The binder covered a largely helical surface of the truncated hemoglobin YjbI from Breoghania, where aromatic and small hydrophobic side chains lay among charged ones. It was a nanobody (VHH), and residues are numbered sequentially along each chain, not by an antibody scheme. All structures and binding outcomes here were computed, not measured.

Target sequence: MTTLYLRLGGRENIERFTYVIFDLMRHDDILAEELDRIDHPWVIDRLNSLLVFIFGGSPFYEGASIRSDFRALLASDHHYNRFACHFQTALQANAIDATLRREAQAVIELVRDYVLERQLA

Starting nanobody: QWQLVESGGGLVQAGGSLRLSCTASGFTSSIIYMGWYRQTAGNEREWVAFIFSDGVTLYADSVKGRFTISRDNAKNTVYLQMNSLKPEDTAVYYCATFTRDRSRYNTYWGQGTPVTVSS

Backbone model:
């Protein structure tokens, strides 16, 4: 069974996605304010760990918790919408075919409530 | 001190071609990728095309198949070959580098190169 992680190009390509997503978020009026207060290498590492985990590259999220690590950056649906938009842009830029892009984007939306911690039980 | 030197802009008719170049010098930070954004009046800068240090290329959907980015590693220069130009490609094109400096990641910008595509 091939995971989305492997179909997206594995470790090296997920790292590239992480850099592009971060760069896009840093120039986003809403997300940039939050990023100015966060250690950049740390948040890039957190984003990479999140993507690796949700796409099936690891059985664990490497970190304290997803909510704890992302509460400052992805604090609301508004913040999450901006993140999801930039994720889509990064996939389009990386020559990922349309079907695979839709599958990956669907995973980003499926984990929204978990990342925002709105579904505790 | 760092420098980004851009060239190649100008006025061209629709269907024509232009080649932009950008040379990076004086960077002490690691360059992750470099390439171009573009900006039209009253809008945010738009991501266009970038190339990673290992040669992997990225393109915005609006330019795929028409624009080609390439790198001359010996000169630390990237080129953007713009073919089949459309009036919608009219913008100021900014060379940019995405870099890592110890605890921060930064984007550095060139002065911008105007490109006008007339119909």
């Amino acid at each position: 069974m091939t995971t989305l992680y492997l179909r997206l190009g594995g470790r090296e390509n997920i790292e590239r996605f992480t850099y592009v997503i971060f760069d896009l978020m840093r120039h986003d009026d809403i997300l940039a304010e939050e990023l100015d207060r966060i250690d950049h290498p740390w948040v890039i590492d957190r984003l990479n760990s999140l993507l690796v985990f949700i796409f099936g590259g690891s059985p664990f999220y490497e970190g304290a918790s997803i909510r704890s690590d992302f509460r400052a950056l992805l604090a609301s649906d508004h913040h999450y919408n901006r993140f999801a938009c930039h994720f889509q842009t990064a996939l389009q830029a990386n020559a990922i075919d349309a079907t695979l892009r839709r599958e990956a984007q669907a995973v980003i939306e499926l984990v929204r409530d978990y990342v925002l911690e709105r579904q505790l039980a | 001190q760092w420098q980004l030197v851009e060239s190649g802009g100008g006025l061209v008719q629709a269907g024509g071609s232009l080649r932009l170049s950008c040379t990076a010098s004086g960077f002490t930070s690691s360059i992750i990728y470099m390439g171009w954004y573009r900006q039209t009046a009253g809008n945010e800068r738009e991501w266009v095309a970038f190339i990673f240090s290992d040669g992997v290329t990225l393109y915005a959907d609006s330019v795929k198949g028409r624009f080609t980015i390439s790198r001359d590693n010996a000169k630390n220069t990237v080129y953007l070959q713009m073919n089949s130009l459309k009036p919608e490609d009219t913008a100021v094109y900014y060379c940019a580098t995405f870099t890592r400096d110890r605890s921060r990641y930064n984007t550095y910008w060139g002065q911008g190169t105007p490109v006008t595509v007339s119909s």

Initially, the binder's CDR2 lay against target Arg16, Ala93 and Asn94, while CDR3 covered the patch around target Tyr19, Phe22 and His40. Each variant was made from, and compared with, the best design so far, called the baseline.

## Variant 1: L58F

L58F was predicted to behave as a greatly improved binder. In CDR2, Leu58 had touched target Ala93 and Asn94. Phe58 kept both and also reached target Arg16, Phe17 and Val20, suggesting that the broad ring filled a mostly hydrophobic space between the helices. This became the baseline.

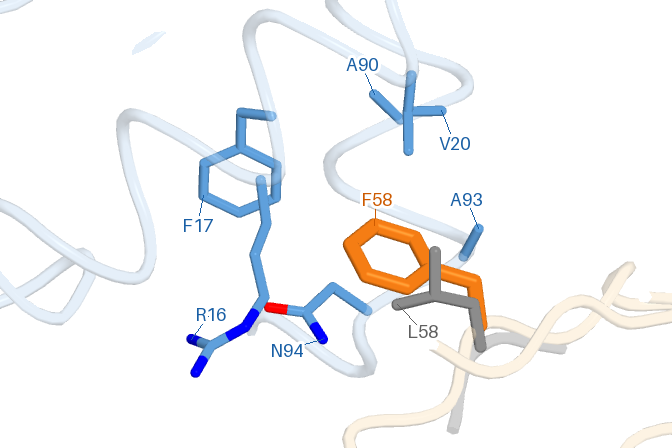
L58F, with the old side chain in gray, the new in orange, and target residues including Phe17, Val20 and Ala93 in blue. Only one of the repeated predictions is pictured each time, with dashes for its possible hydrogen bonds; some don't hold up in repeat predictions, and the text doesn't count them.

## Variant 2: Y105R

Predicted affinity after Y105R stood far below the baseline's. Tyr105 in CDR3 had nestled among target Tyr19, Phe22, His40, Pro41 and Ile44, its backbone hydrogen bonding to target Arg26 and His40. Arg105 made no lasting contact, probably because a flexible, charged side chain suited this largely nonpolar pocket poorly. Tyrosine stayed.

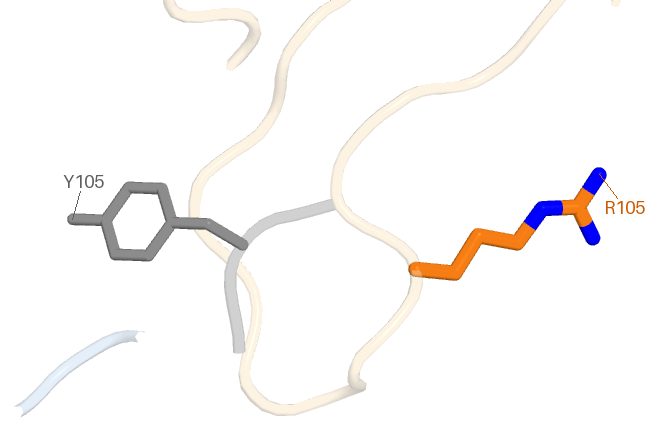
Y105R, with the old binder laid onto the new pose and no target residue close enough to draw.

## Variant 3: F58Q

The F58Q mutant was expected to bind far less avidly than the baseline. Gln58 still touched target Ala93 and Asn94 but lost Arg16, Phe17 and Val20. A polar amide apparently could not replace the ring's packing, and phenylalanine was kept.

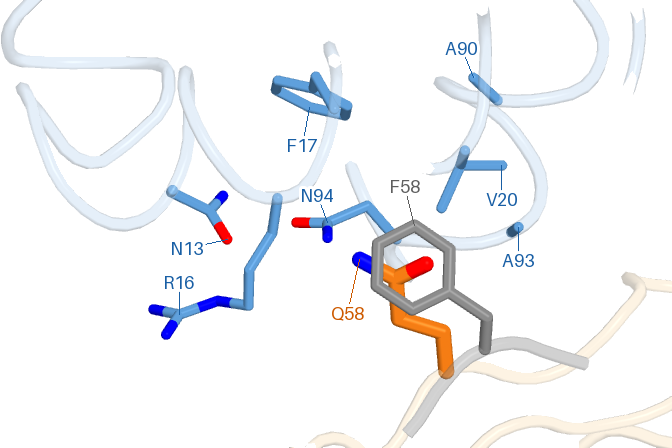
F58Q beside target residues including Arg16, Phe17, Val20, Ala93 and Asn94.

## Variant 4: Y105L

For Y105L, the prediction was that binding went down. Leu105 retained target Phe22, His40, Pro41 and Ile44, but gave up target Tyr19 and the backbone hydrogen bonds. The setback was milder than with arginine, suggesting that a hydrophobic side chain partly satisfied the pocket while the larger ring fitted better. The baseline stood.

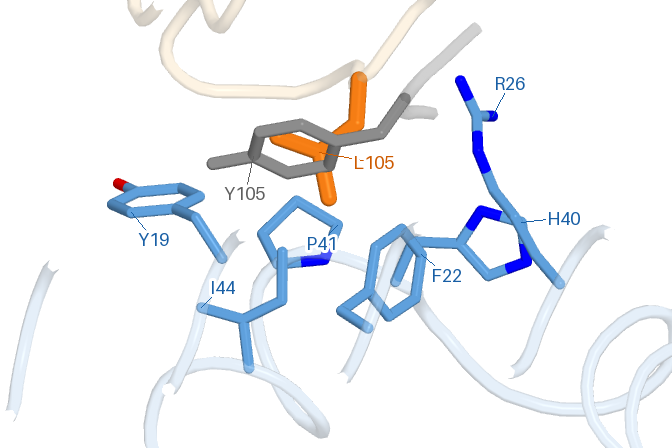
Y105L among target Tyr19, Phe22, Arg26, His40, Pro41 and Ile44.

## Variant 5: I32E

With I32E in place, modelled binding fell sharply. Glu32 in CDR1 rested against target Tyr19 as Ile32 had, although neighbouring binder Tyr33 lost target Val20. These small shifts hardly explained the drop; placing a carboxylate against an aromatic ring may have been costly. The mutation was discarded.

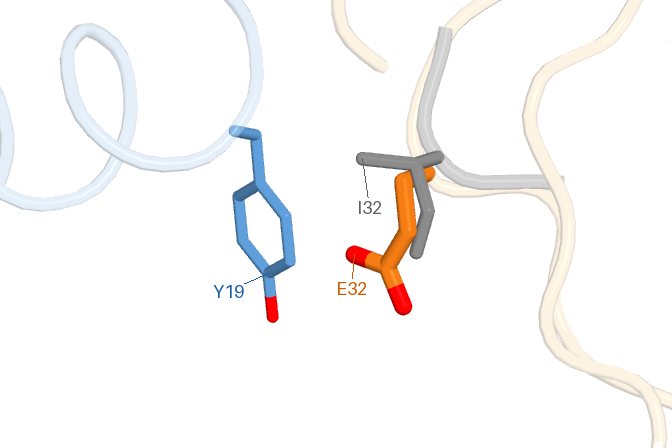
I32E next to target Tyr19.

## Variant 6: S53E

S53E behaved as an improved binder in the predictions. Neither serine nor glutamate at this CDR2 position made a persistent contact with the target. Binder Phe50 newly touched target Val20, but the contacts offered no direct explanation for the gain. S53E joined L58F in the baseline.

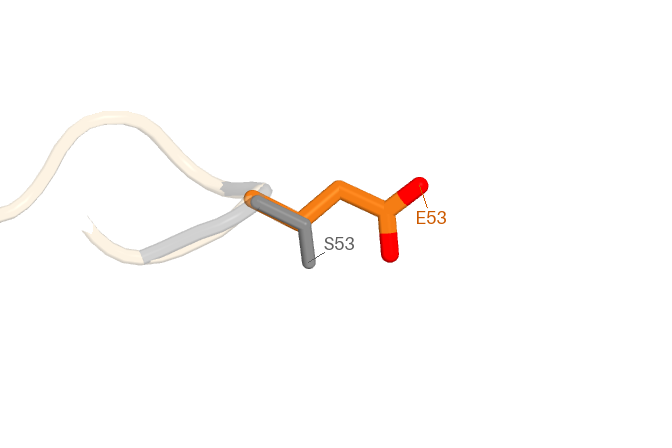
S53E, with no target residue near enough to be shown.

## Variant 7: Y33W

Computed affinity after Y33W lay far below that of the baseline. Tyr33 in CDR1 had both packed against and hydrogen bonded to target Asp23, whereas Trp33 kept only the packing. Binder Arg104 also lost its salt bridge to target Asp36. The missing hydroxyl and added bulk may both have hurt, and tyrosine was retained.

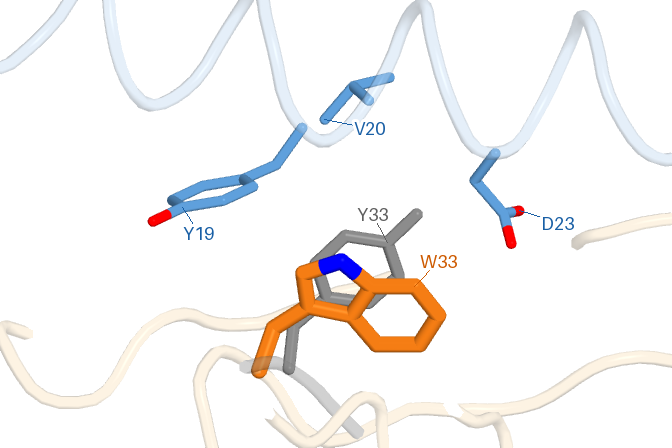
Y33W with target Tyr19, Val20 and Asp23.

## Variant 8: F58M

The F58M mutant was predicted to hold the target much less tightly than the baseline. Met58 reached target Val20, Ala93 and Asn94 but no longer Phe17, and binder Phe52 slipped off target Tyr19 and Val20. Hydrophobicity alone seemed insufficient without the flat, rigid ring, so Phe58 stayed.

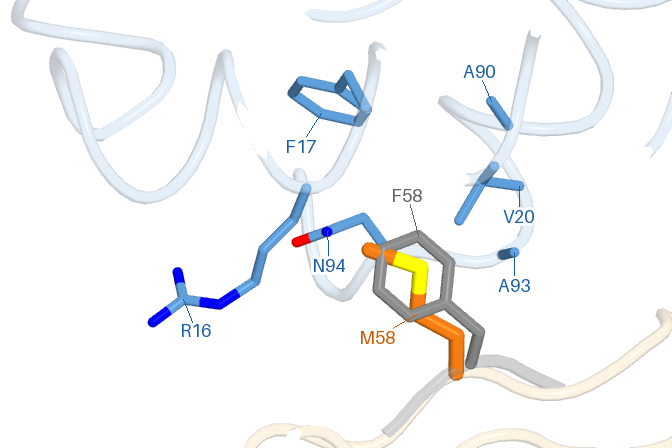
F58M facing target residues including Phe17, Val20, Ala93 and Asn94.

## Variant 9: T57Y/F58L

The computed call for T57Y/F58L was that binding dropped steeply. In the baseline's CDR2, the Thr57 backbone had hydrogen bonded to target Asn94, and Phe58 had covered target Phe17, Val20, Ala93 and Asn94. The variant could not be placed reliably, so its contacts were unknown and neither mutation could be blamed alone. Both were dropped.

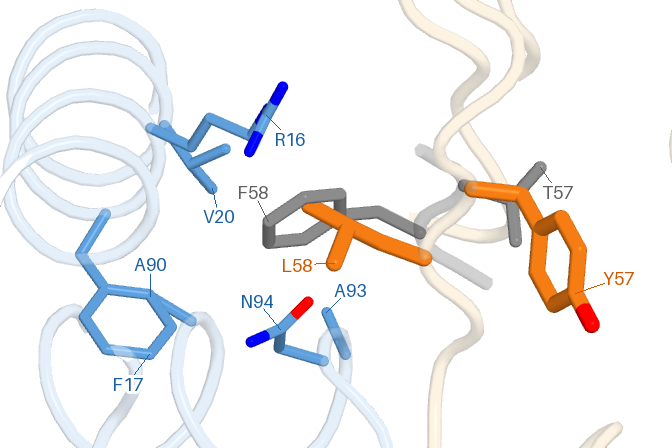
T57Y/F58L near target residues including Phe17, Val20, Ala93 and Asn94.

## Variant 10: S103R/T107N

With S103R/T107N in CDR3, predicted binding rose. Arg103 kept serine's backbone hydrogen bond to target His40, and added a salt bridge to target Asp39 and packing against Pro41. Thr107 had hydrogen bonded to target Arg26, while Asn107, whose amide both donates and accepts, engaged target Asp23, Arg26 and His27. Either mutation or both could have produced the gain, and the pair entered the baseline.

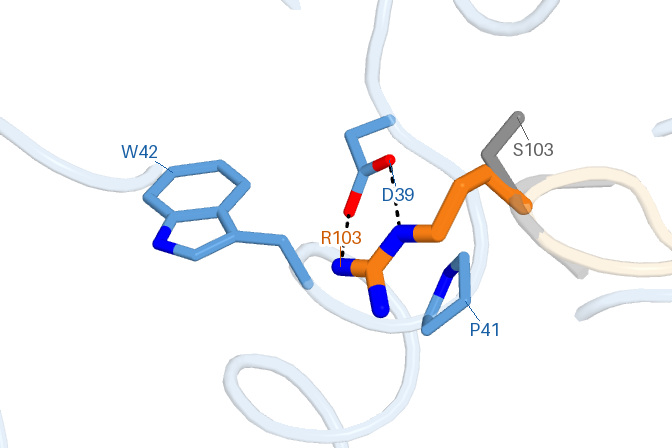
S103R with target Asp39, Pro41 and Trp42.

## Variant 11: F52V

F52V was modelled as a severely compromised binder. Phe52 in CDR2 had spanned target Arg16, Tyr19 and Val20. No trustworthy binding arrangement emerged with valine, which was probably too short to cover that stretch of helix. The baseline was unchanged.

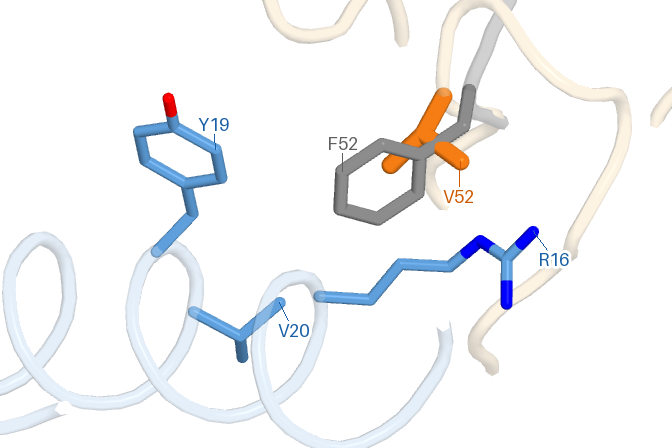
F52V laid onto the earlier design's pose, with target Arg16, Tyr19 and Val20.

## Variant 12: F52S

Expected affinity after F52S stood far below the baseline's. The binder's position was again uncertain. Small, polar serine fared poorly just as hydrophobic valine had, pointing to a need for the ring's broad surface against target Arg16, Tyr19 and Val20. Phe52 remained.

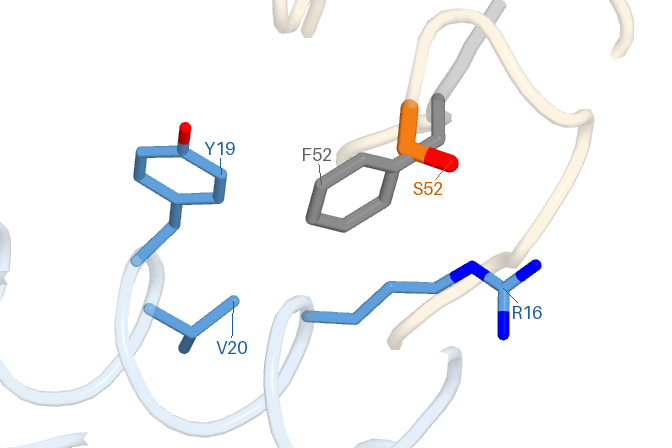
F52S overlaid on the earlier design's pose, beside target Arg16, Tyr19 and Val20.

## Variant 13: N107Y

The N107Y mutant was expected to bind much less avidly than the baseline. Tyr107 kept the hydrogen bond to target Asp23 and leaned on Asp23 and Arg26, but lost the bonds to target Arg26 and His27. Binder Tyr33 and Phe98 also stopped packing against target Asp23, suggesting that the ring crowded this polar site. Asparagine was kept.

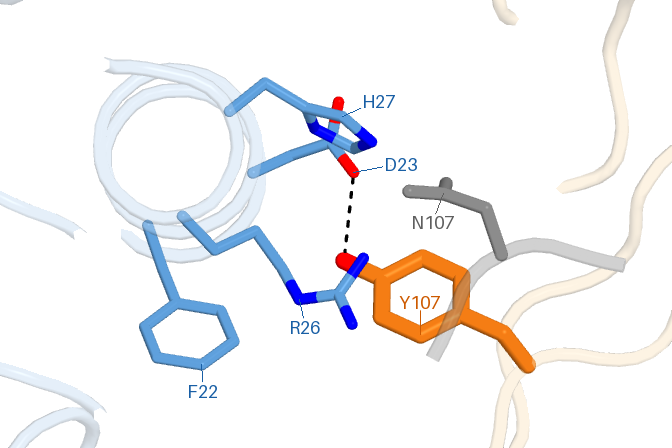
N107Y with target Phe22, Asp23, Arg26 and His27.

## Variant 14: V56Y

For V56Y, predicted binding was sharply down. Val56 in CDR2 had sat against target Arg16, which binder Phe52, Asp54 and Phe58 also touched. Tyrosine may have been too large for that cluster, though without a dependable model of the complex this remained a guess. The variant was set aside.

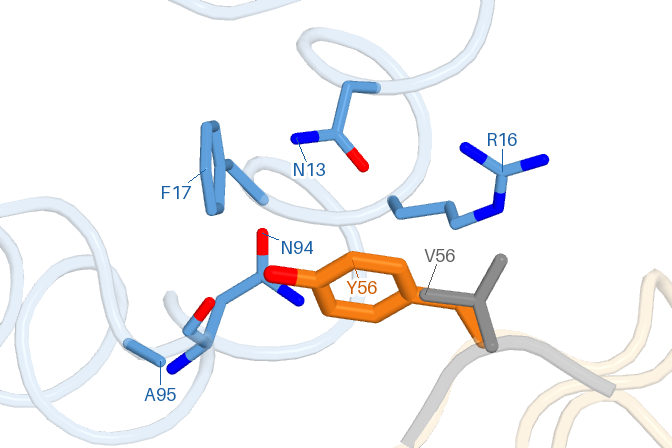
V56Y laid onto the earlier design's pose, near target residues including Asn13, Arg16 and Asn94.

## Variant 15: D54Q/F58M

With D54Q/F58M in place, computed binding fell steeply. The pair removed both the charge behind binder Asp54's salt bridge to target Arg16 and the ring at position 58, and no reliable complex emerged. F58M had already been damaging alone, so the cost of D54Q could not be separated out. Neither was carried forward.

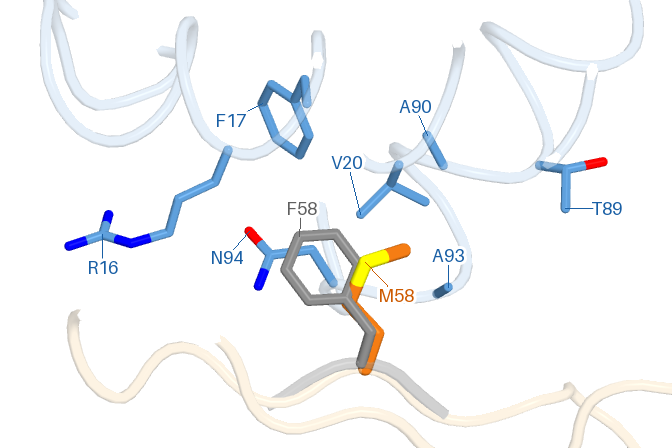
F58M in the variant laid onto the earlier design's pose, with target residues including Arg16, Phe17 and Val20.

## Variant 16: F58L

F58L was predicted to behave as a much weaker binder. Phe58 had linked target Arg16, Phe17 and Val20 with Ala93 and Asn94, and restoring leucine left the binder's placement unresolved. The loss agreed with leucine's shorter reach in the starting design, although the contacts did not explain why placement was now uncertain. The baseline was retained.

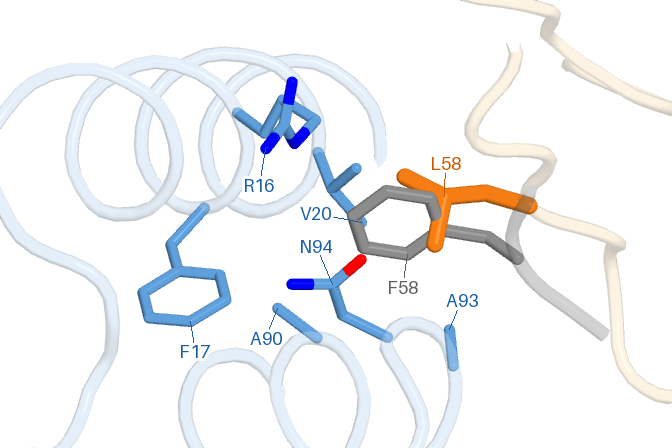
F58L beside target residues including Arg16, Phe17, Val20 and Ala93.

## Final design

The best design overall carried S53E/L58F/S103R/T107N. It was predicted to bind far better than the starting nanobody, and its interface was modelled with confidence.

Final sequence: QWQLVESGGGLVQAGGSLRLSCTASGFTSSIIYMGWYRQTAGNEREWVAFIFEDGVTFYADSVKGRFTISRDNAKNTVYLQMNSLKPEDTAVYYCATFTRDRRRYNNYWGQGTPVTVSS

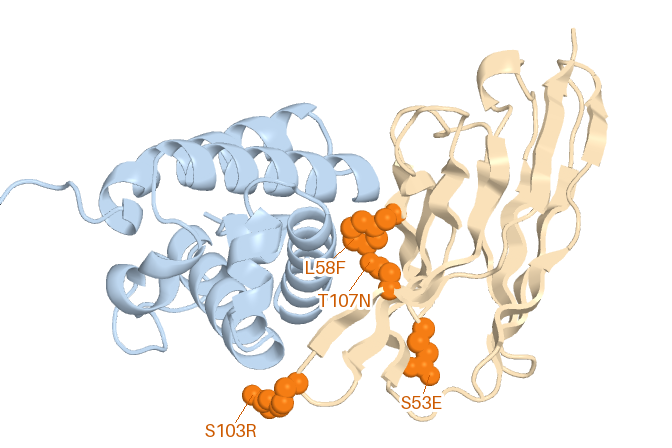
The whole final complex, with the target in pale blue, the binder in pale orange and side chains that differ from the start as orange spheres.

## What this target wanted from a binder

The predictions favored aromatic anchors in the binder: Phe58 between target Phe17, Val20 and Ala93; Phe52 across target Arg16, Tyr19 and Val20; and Tyr105 in the pocket around target Phe22, His40 and Ile44.

Around these, they favored matched polar groups. Binder Tyr33 hydrogen bonded to target Asp23. Binder Arg103, facing target Asp39, and Asn107, facing target Asp23, Arg26 and His27, were favored as a pair. Salt bridges from binder Asp54 to target Arg16 and from binder Arg104 to target Asp36 were present but never tested alone, and binder Glu53 helped without an evident contact.

The changes to avoid, by these predictions, were nonaromatic replacements at binder positions 52, 58 and 105, even hydrophobic ones; a negative charge at 32; and bulkier rings at 33, 56 and 107.